# Swapping side chains on a minibinder for ribosome-binding factor A

The target is ribosome-binding factor A from Elusimicrobiota.

Target sequence: MIDRIKRLEALFLEEISTIISKMISTGSFKGFVTITGVRISKDLRTAQVRYSVFGSVEDRITTQEKLSILRSEIGAMLRHRLHLKRIPSFTFVYDDTPEKASKVETIFSVIEKEKNADK

Starting binder: MVDYTEKELEYGLKLMREFLKVAEERLEKGSDDERITYYNIIKQLGDNISMAIRLLEEEREEDKEKQ

Structure prediction before any mutation:
Amino acid sequence: MIDRIKRLEALFLEEISTIISKMISTGSFKGFVTITGVRISKDLRTAQVRYSVFGSVEDRITTQEKLSILRSEIGAMLRHRLHLKRIPSFTFVYDDTPEKASKVETIFSVIEKEKNADK
Amino acid sequence: MVDYTEKELEYGLKLMREFLKVAEERLEKGSDDERITYYNIIKQLGDNISMAIRLLEEEREEDKEKQ
């Protein structure tokens, strides 16, 4: 049972990243998006798709908006590619691991440092 | 194709190259779960880096033609 969920999470990661890559290559997104993880709930009803954006804060905001708009279309493409009647209801969640693990700062990180300095 | 400036492409490329180094380290030294995840991340970064380099070359060729 748990092996099935982990296999489905890996399959979703691969397929969603392929779908997103095609959308980027056709000009549907501005910014460089990486899908960094998929977590599916135990009851298979919900999922979180983690992603990162390599660009400005504006690129991140625009990408978040675009993914929200395209969520239904991405879901339909995922169902079609996997031959599934139903998939978990999923949301896109930003993953700031690259910012935390890298020396590169975002505008968000700079704002956080300025707020802390005022204390 | 989405319209990128040379500066935007250079910045995105810089960020991706820096995280690629981190991702390679985690692939090499990470847990089994991290290795699977970061293998896929590295593949995605490679595709995006290749696209950014191509777009940067195209942007630079356009600038030469305007001169």

All structures and outcomes here are computed predictions, not laboratory measurements.

## 1. What does Y4F + A52G do to the starting binder?

Result: The pair is predicted to diminish binding. In the binder's opening loop, Tyr4 hydrogen-bonds to the backbone of target Gly31 and touches Phe32; phenylalanine, which has no hydroxyl, does neither. In helix 2, glycine gives up most of Ala52's contact with the same Phe32. Either loss could matter, and the starting design remains the current lead.

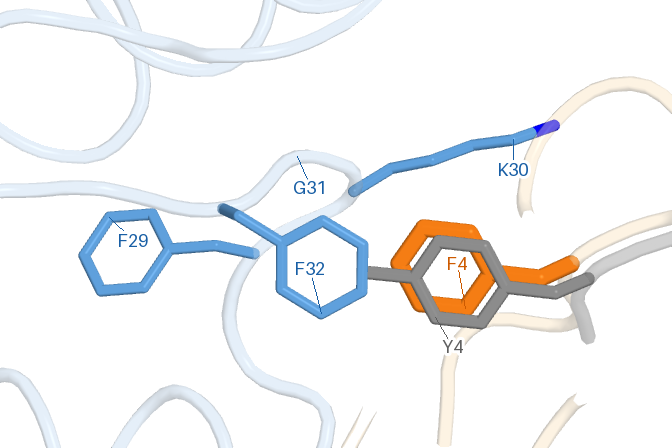
Y4F near target Lys30, Gly31 and Phe32, with the old side chain gray, the new one orange and target residues blue. Dashes in these pictures mark polar contacts in a single prediction; the discussion ignores those that don't recur across predictions.

## 2. How does V2P + E8D + A52V fare?

Result: These swaps are predicted to diminish binding sharply. Target Lys30 loses its contact with Val2 and its salt bridge to Glu8 in helix 1, perhaps because aspartate has a shorter reach. Val52 still meets target Phe32.

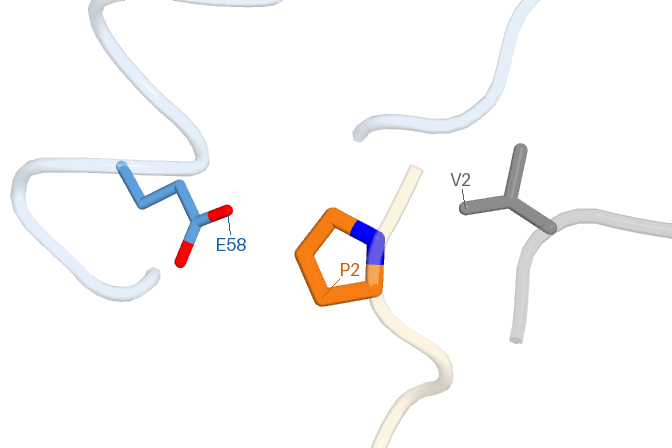
V2P near target Glu58, with the old binder laid onto the new pose.

## 3. What about V2F + I41H?

Result: A large drop in binding is predicted. Ile41, in helix 2, normally rests on Thr34 and Thr36 of a target strand, where a polar ring may fit poorly. The variant cannot be placed reliably, so neither that swap nor the bulkier loop residue can be singled out.

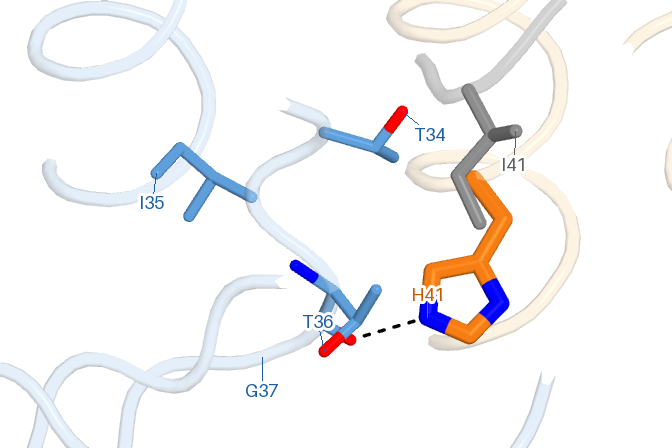
I41H beside target Thr34, Ile35 and Thr36.

## 4. Does V2P + G12I change things?

Result: This pair is predicted to boost binding and becomes the current lead. Gly12, in helix 1, hardly reaches the target, whereas isoleucine settles against target Phe32, Phe54 and Gly55. Filling that hydrophobic gap probably helps, though the proline arrives with it. Pro2 only grazes target Lys30, Glu8 loses its salt bridge, and Tyr4 switches its hydrogen bonding to the Lys30 backbone and target Asp59.

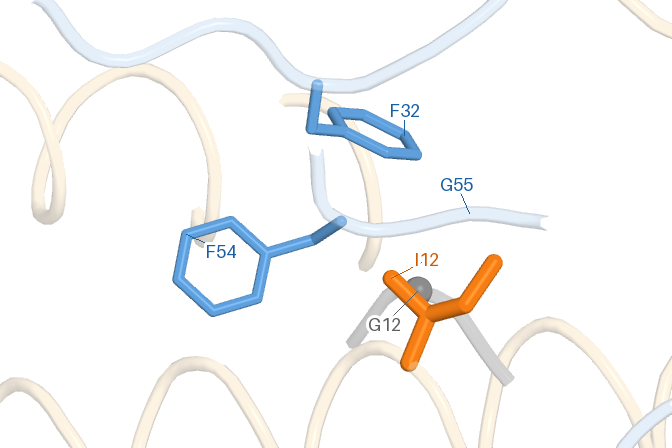
G12I beside target Phe32, Phe54 and Gly55.

## 5. What follows from F19T + N48R?

Result: Predicted binding falls steeply. Phe19, in helix 1, spans target Phe54, Thr97 and Pro98, but the smaller threonine reaches only Phe54. In helix 2, Arg48 keeps asparagine's hydrogen bond to the target Val33 backbone and adds contacts with Ser21 and Ile24. The missing ring looks the likelier cause.

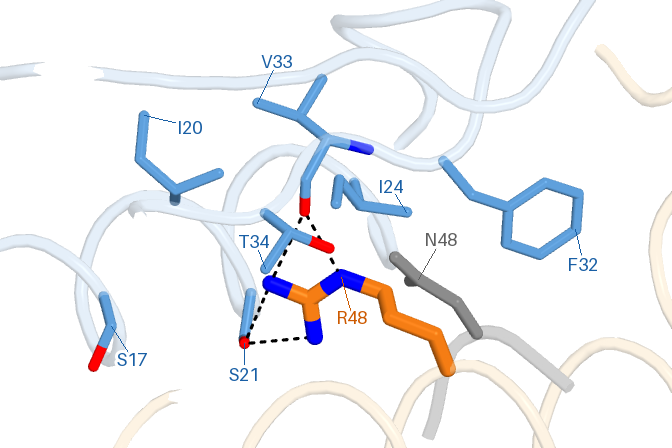
N48R near target Ser21, Ile24, Phe32 and Val33.

## 6. How does helix 2 take N40Y + I41L + L45F?

Result: The trio is predicted to diminish binding greatly. In the lead, Asn40 hydrogen-bonds to target Glu14 and Ser17, Ile41 touches Thr36, and Leu45 meets Phe54. Two added rings may crowd this face, but the model finds no dependable arrangement to inspect.

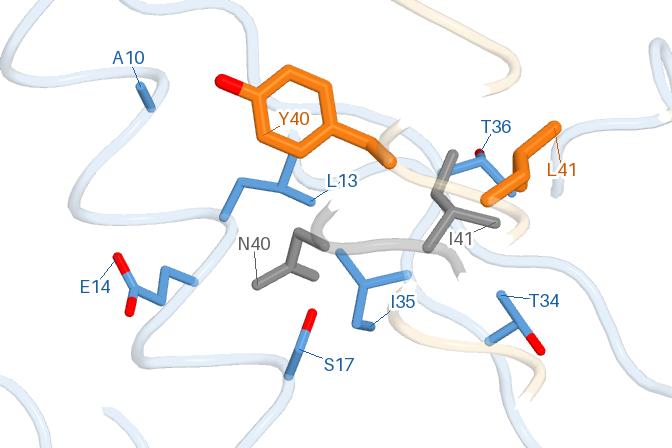
N40Y and I41L near target Leu13, Glu14, Ser17 and Thr36.

## 7. What does P2V + Y4F do in the opening loop?

Result: Binding is predicted to weaken. Valine regains its contact with target Lys30, while Phe4 lacks tyrosine's hydrogen bonds to the Lys30 backbone and Asp59. As in step 1, the hydroxyl seems useful.

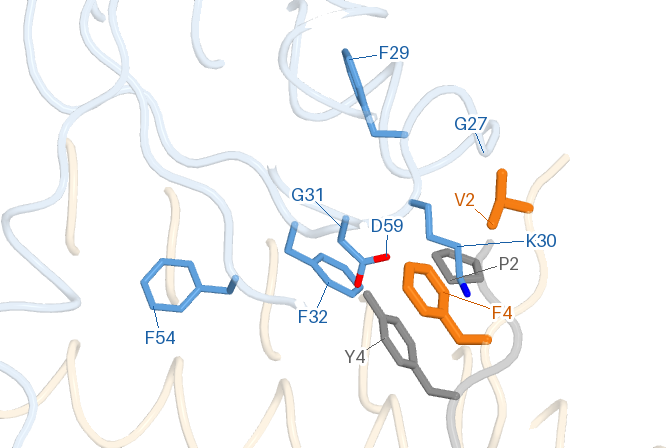
Y4F and P2V near target Lys30, Phe32 and Asp59.

## 8. Where does I12F + M16S lead?

Result: The model predicts much weaker binding. Phe12 still meets target Phe32 and Phe54 but misses Gly55. One helical turn along, Met16 lies against both target rings, while the short, polar serine makes no lasting contact. That probably leaves the hydrophobic patch poorly covered.

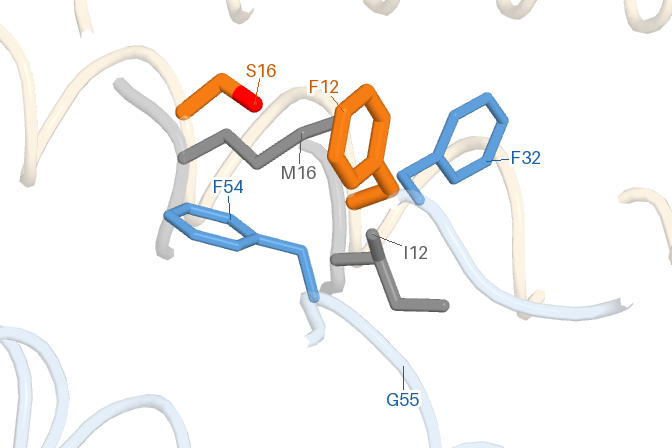
I12F and M16S beside target Phe32, Phe54 and Gly55.

## 9. What is the effect of K7H + I41G?

Result: These swaps are predicted to diminish binding severely, with the binder's placement left uncertain. Lys7, in helix 1, has no consistent partner in the lead, which points toward position 41. Glycine there removes the side chain that touches target Thr36 and may loosen helix 2.

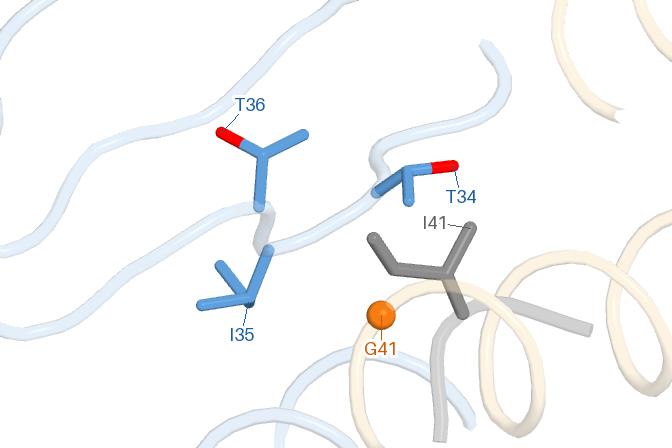
I41G beside target Thr34, Ile35 and Thr36.

## 10. What happens with Q44L + N48L?

Result: Predicted binding drops a long way, and no trustworthy pose emerges. From helix 2, Gln44 and Asn48 hydrogen-bond to the backbone of target Ile35 and Val33, respectively. Leucine side chains cannot do this, so the target strand plausibly loses polar partners that hold the helix in place.

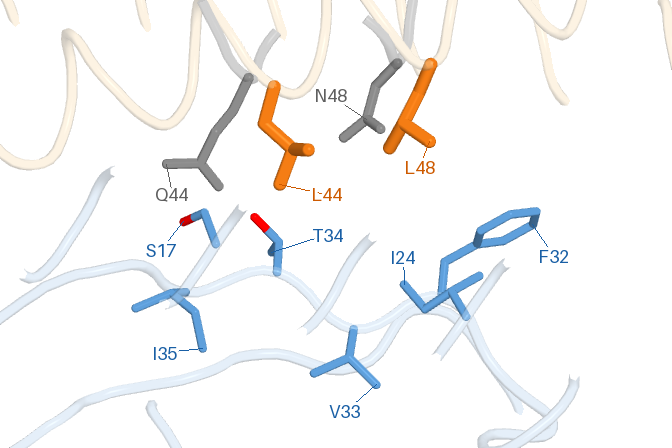
Q44L and N48L along target Val33, Thr34 and Ile35.

## 11. And E18A + N40V?

Result: Predicted binding stays about the same, and the lead is kept. Glu18, in helix 1, only brushes target Ser102, so alanine has little to lose. Val40 touches target Leu13 and Glu14 without asparagine's hydrogen bonds, suggesting those bonds are dispensable.

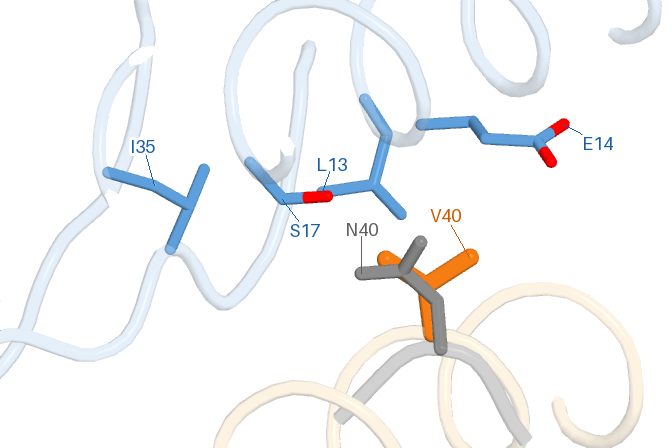
N40V near target Leu13, Glu14 and Ser17.

## 12. How does Y11W + N40W + L45A compare?

Result: The combination is predicted to diminish binding heavily. In helix 1, Trp11 reaches target Ile107 better than tyrosine does, and Trp40 lies against Leu13 and Glu14. However, Ala45 loses leucine's hydrophobic contact with target Phe54, and the salt bridge from binder Lys43 to Glu14 disappears. The new rings apparently cannot compensate.

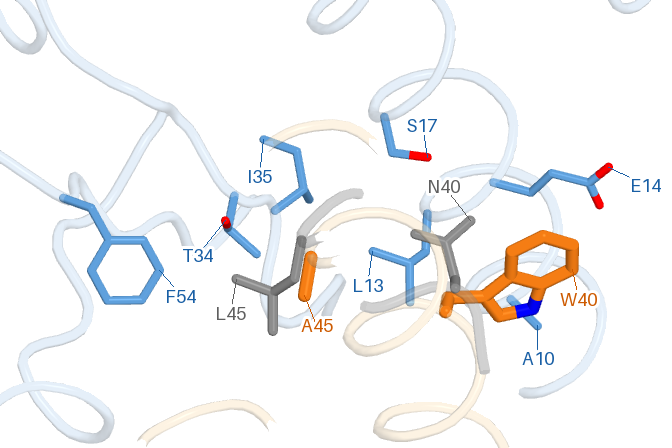
N40W and L45A near target Leu13, Glu14 and Phe54.

## 13. What comes of T5N + K43R?

Result: The pair is predicted to leave binding essentially unchanged and is not kept. Loop position 5 makes no stable contact with either side chain. In helix 2, arginine trades lysine's salt bridge to target Glu14 for a hydrogen bond to Ser17, seemingly an even exchange.

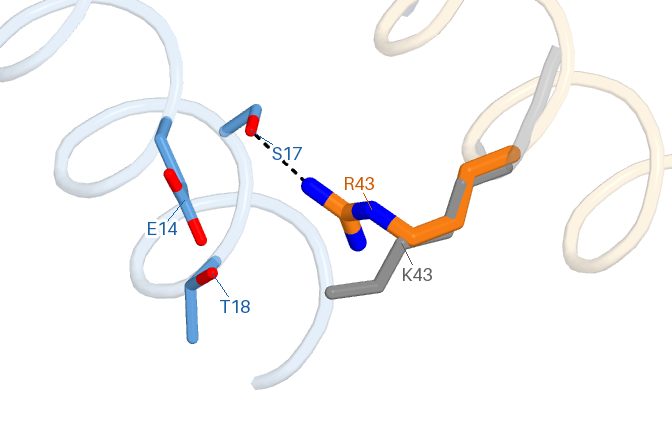
K43R near target Glu14, Ser17 and Thr18.

## 14. What does Y4F + I36K bring?

Result: Weaker binding is predicted. Ile36, in helix 2, only skims target Ala10, and lysine finds no regular partner. Phe4 again forfeits the hydrogen bonds to target Lys30 and Asp59. Y4F has now fared worse with three different companions, which implicates it without isolating it.

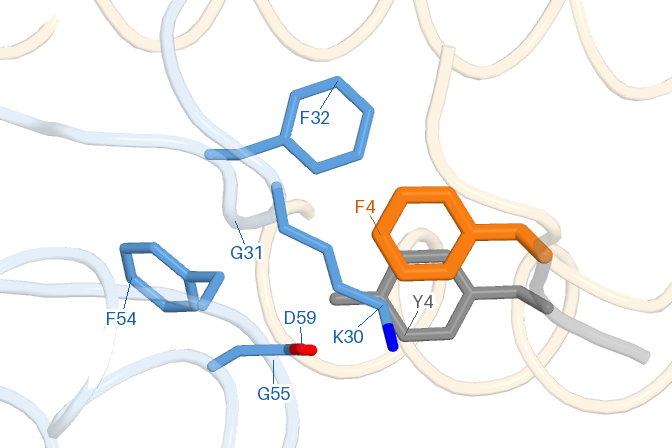
Y4F near target Lys30, Phe32 and Asp59.

## 15. How does L15A + K43R + M51R turn out?

Result: Together these are predicted to boost binding, and all three enter the current lead. In helix 1, Ala15 keeps leucine's contact with target Phe54 and adds Ile107 and Phe108. Binder Tyr11 and Ile12 gain target Glu114 and Ile111, respectively, so the smaller side chain may let this target helix draw closer.

In helix 2, Arg51 lies along target Ile24 and Phe32 as methionine does, and adds a hydrogen bond to the Gly31 backbone. Arg43 bonds to target Ser17 as in step 13, while Tyr4 loses its bond to Asp59. No swap is tested alone, so the credit is shared.

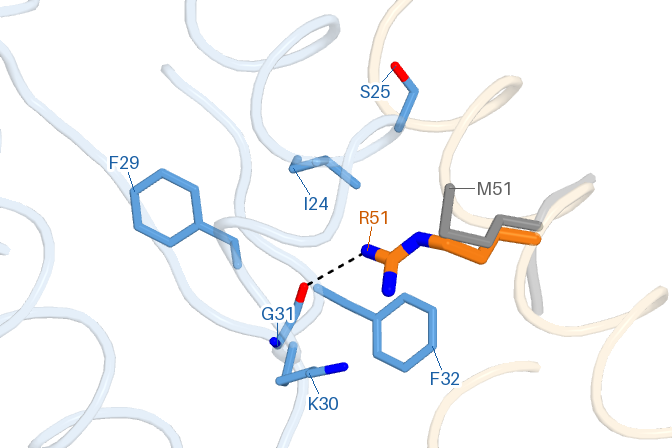
M51R near target Ile24, Gly31 and Phe32.

## 16. What about E8W + R51Y + A52M?

Result: Binding is predicted to suffer badly. In the new lead, Glu8 forms a salt bridge with target Lys115, Arg51 bonds to the Gly31 backbone, and Ala52 touches Phe32. Lost charge and added bulk could both contribute, but the pose is too uncertain to tell.

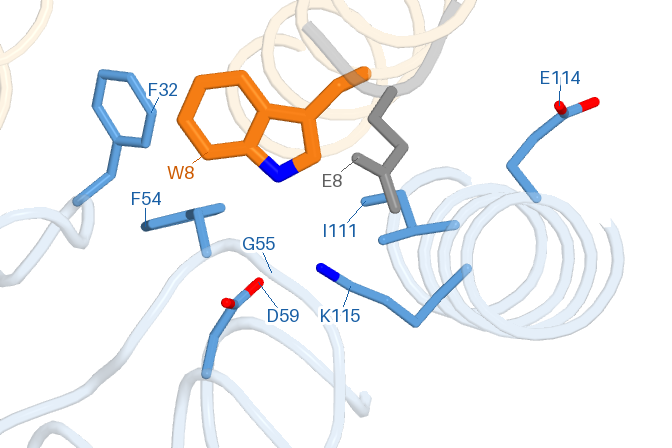
E8W near target Ile111, Glu114 and Lys115, with the variant laid onto the earlier design's pose.

## 17. What does E8Y + Y11F + A52V do?

Result: These swaps are predicted to diminish binding. Tyr8 escapes glutamate's like-charge encounter with target Asp118 and hydrogen-bonds to Asp59 and the Ser56 backbone, but sacrifices the Lys115 salt bridge. Phe11 loses target Ile107, and Val52 stays on Phe32. With gains and losses mixed, the contacts give no clear explanation.

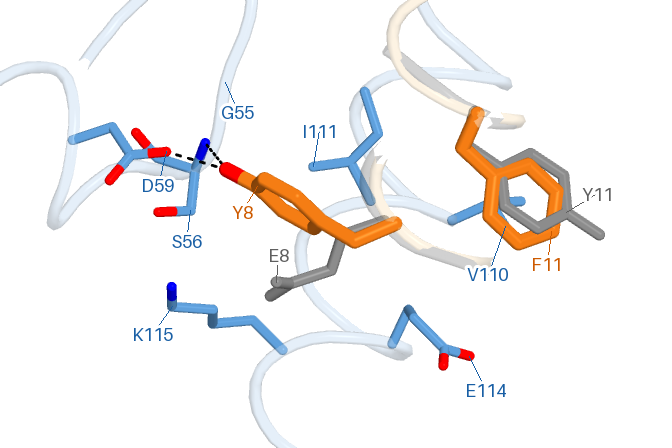
E8Y and Y11F near target Ser56, Asp59, Ile111 and Lys115.

## 18. How does E8Y + L9I + L45R fare?

Result: A major loss of binding is predicted, without a credible pose. Leu9, in helix 1, normally meets target Phe32, and Leu45 meets Phe54. Since Tyr8 does allow a pose in step 17, suspicion falls on the other swaps, especially the charge brought to a hydrophobic site by Arg45.

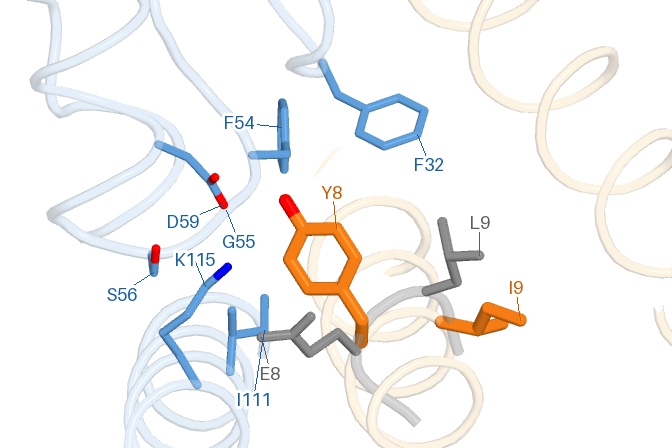
E8Y and L9I near target Phe32, Asp59 and Lys115, with the variant laid onto the earlier design's pose.

## 19. What happens with K14Y + F19H?

Result: This helix 1 pair is predicted to diminish binding. Tyr14 keeps target Ile107 and adds Val104. His19 retains target Phe54 and Pro98, adding Val104 and a hydrogen bond to the Pro98 backbone. Those gains do not explain the outcome. Histidine may be too polar here, or the cost may lie elsewhere: Tyr4 loses its bond to target Lys30, and Ile12 loses Ile111.

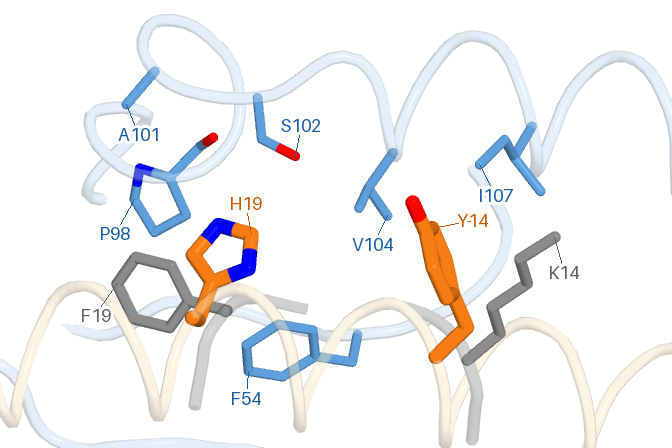
F19H and K14Y near target Phe54, Pro98, Val104 and Ile107.

## What this target wants from a binder

The best design comes from step 15 and carries V2P + G12I + L15A + K43R + M51R. It is predicted to bind far better than the start, with a confidently modelled interface.

Final binder: MPDYTEKELEYILKAMREFLKVAEERLEKGSDDERITYYNIIRQLGDNISRAIRLLEEEREEDKEKQ

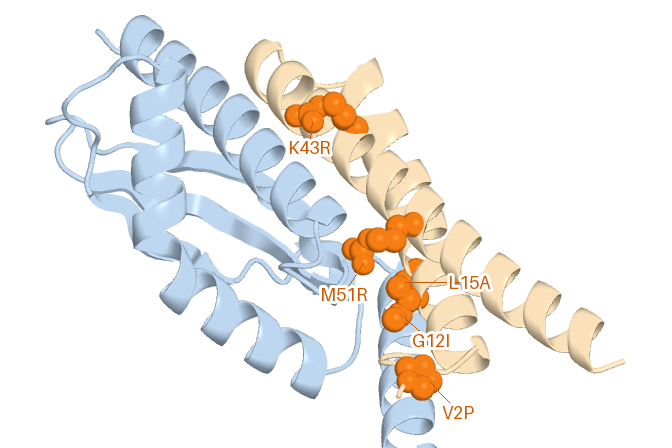
The final complex, with the target pale blue, the binder pale orange and side chains that differ from the start as orange spheres.

Above all, the predictions favor hydrophobic cover for target Phe32 and Phe54, supplied by binder Leu9, Ile12, Met16, Phe19, Leu45 and Ala52. A small residue at binder position 15 appears to leave room for the target helix bearing Ile107 and Ile111, which Tyr11 also contacts.

Along the target strand, they favor binder Ile41 against Thr34 and Thr36, with Gln44 and Asn48 bonding to the backbone. Nearby, Arg51 and Tyr4 satisfy the backbone of target Gly31 and Lys30, and Glu8 pairs with Lys115. Binder positions 5, 18 and 43 seem more forgiving, and position 40 accepts valine.

Because swaps come in groups, the cautions are inferences. The predictions argue against removing the Tyr4 hydroxyl, placing small or polar residues at 16 and 19, replacing Ile41 or Leu45, and making both 44 and 48 hydrophobic.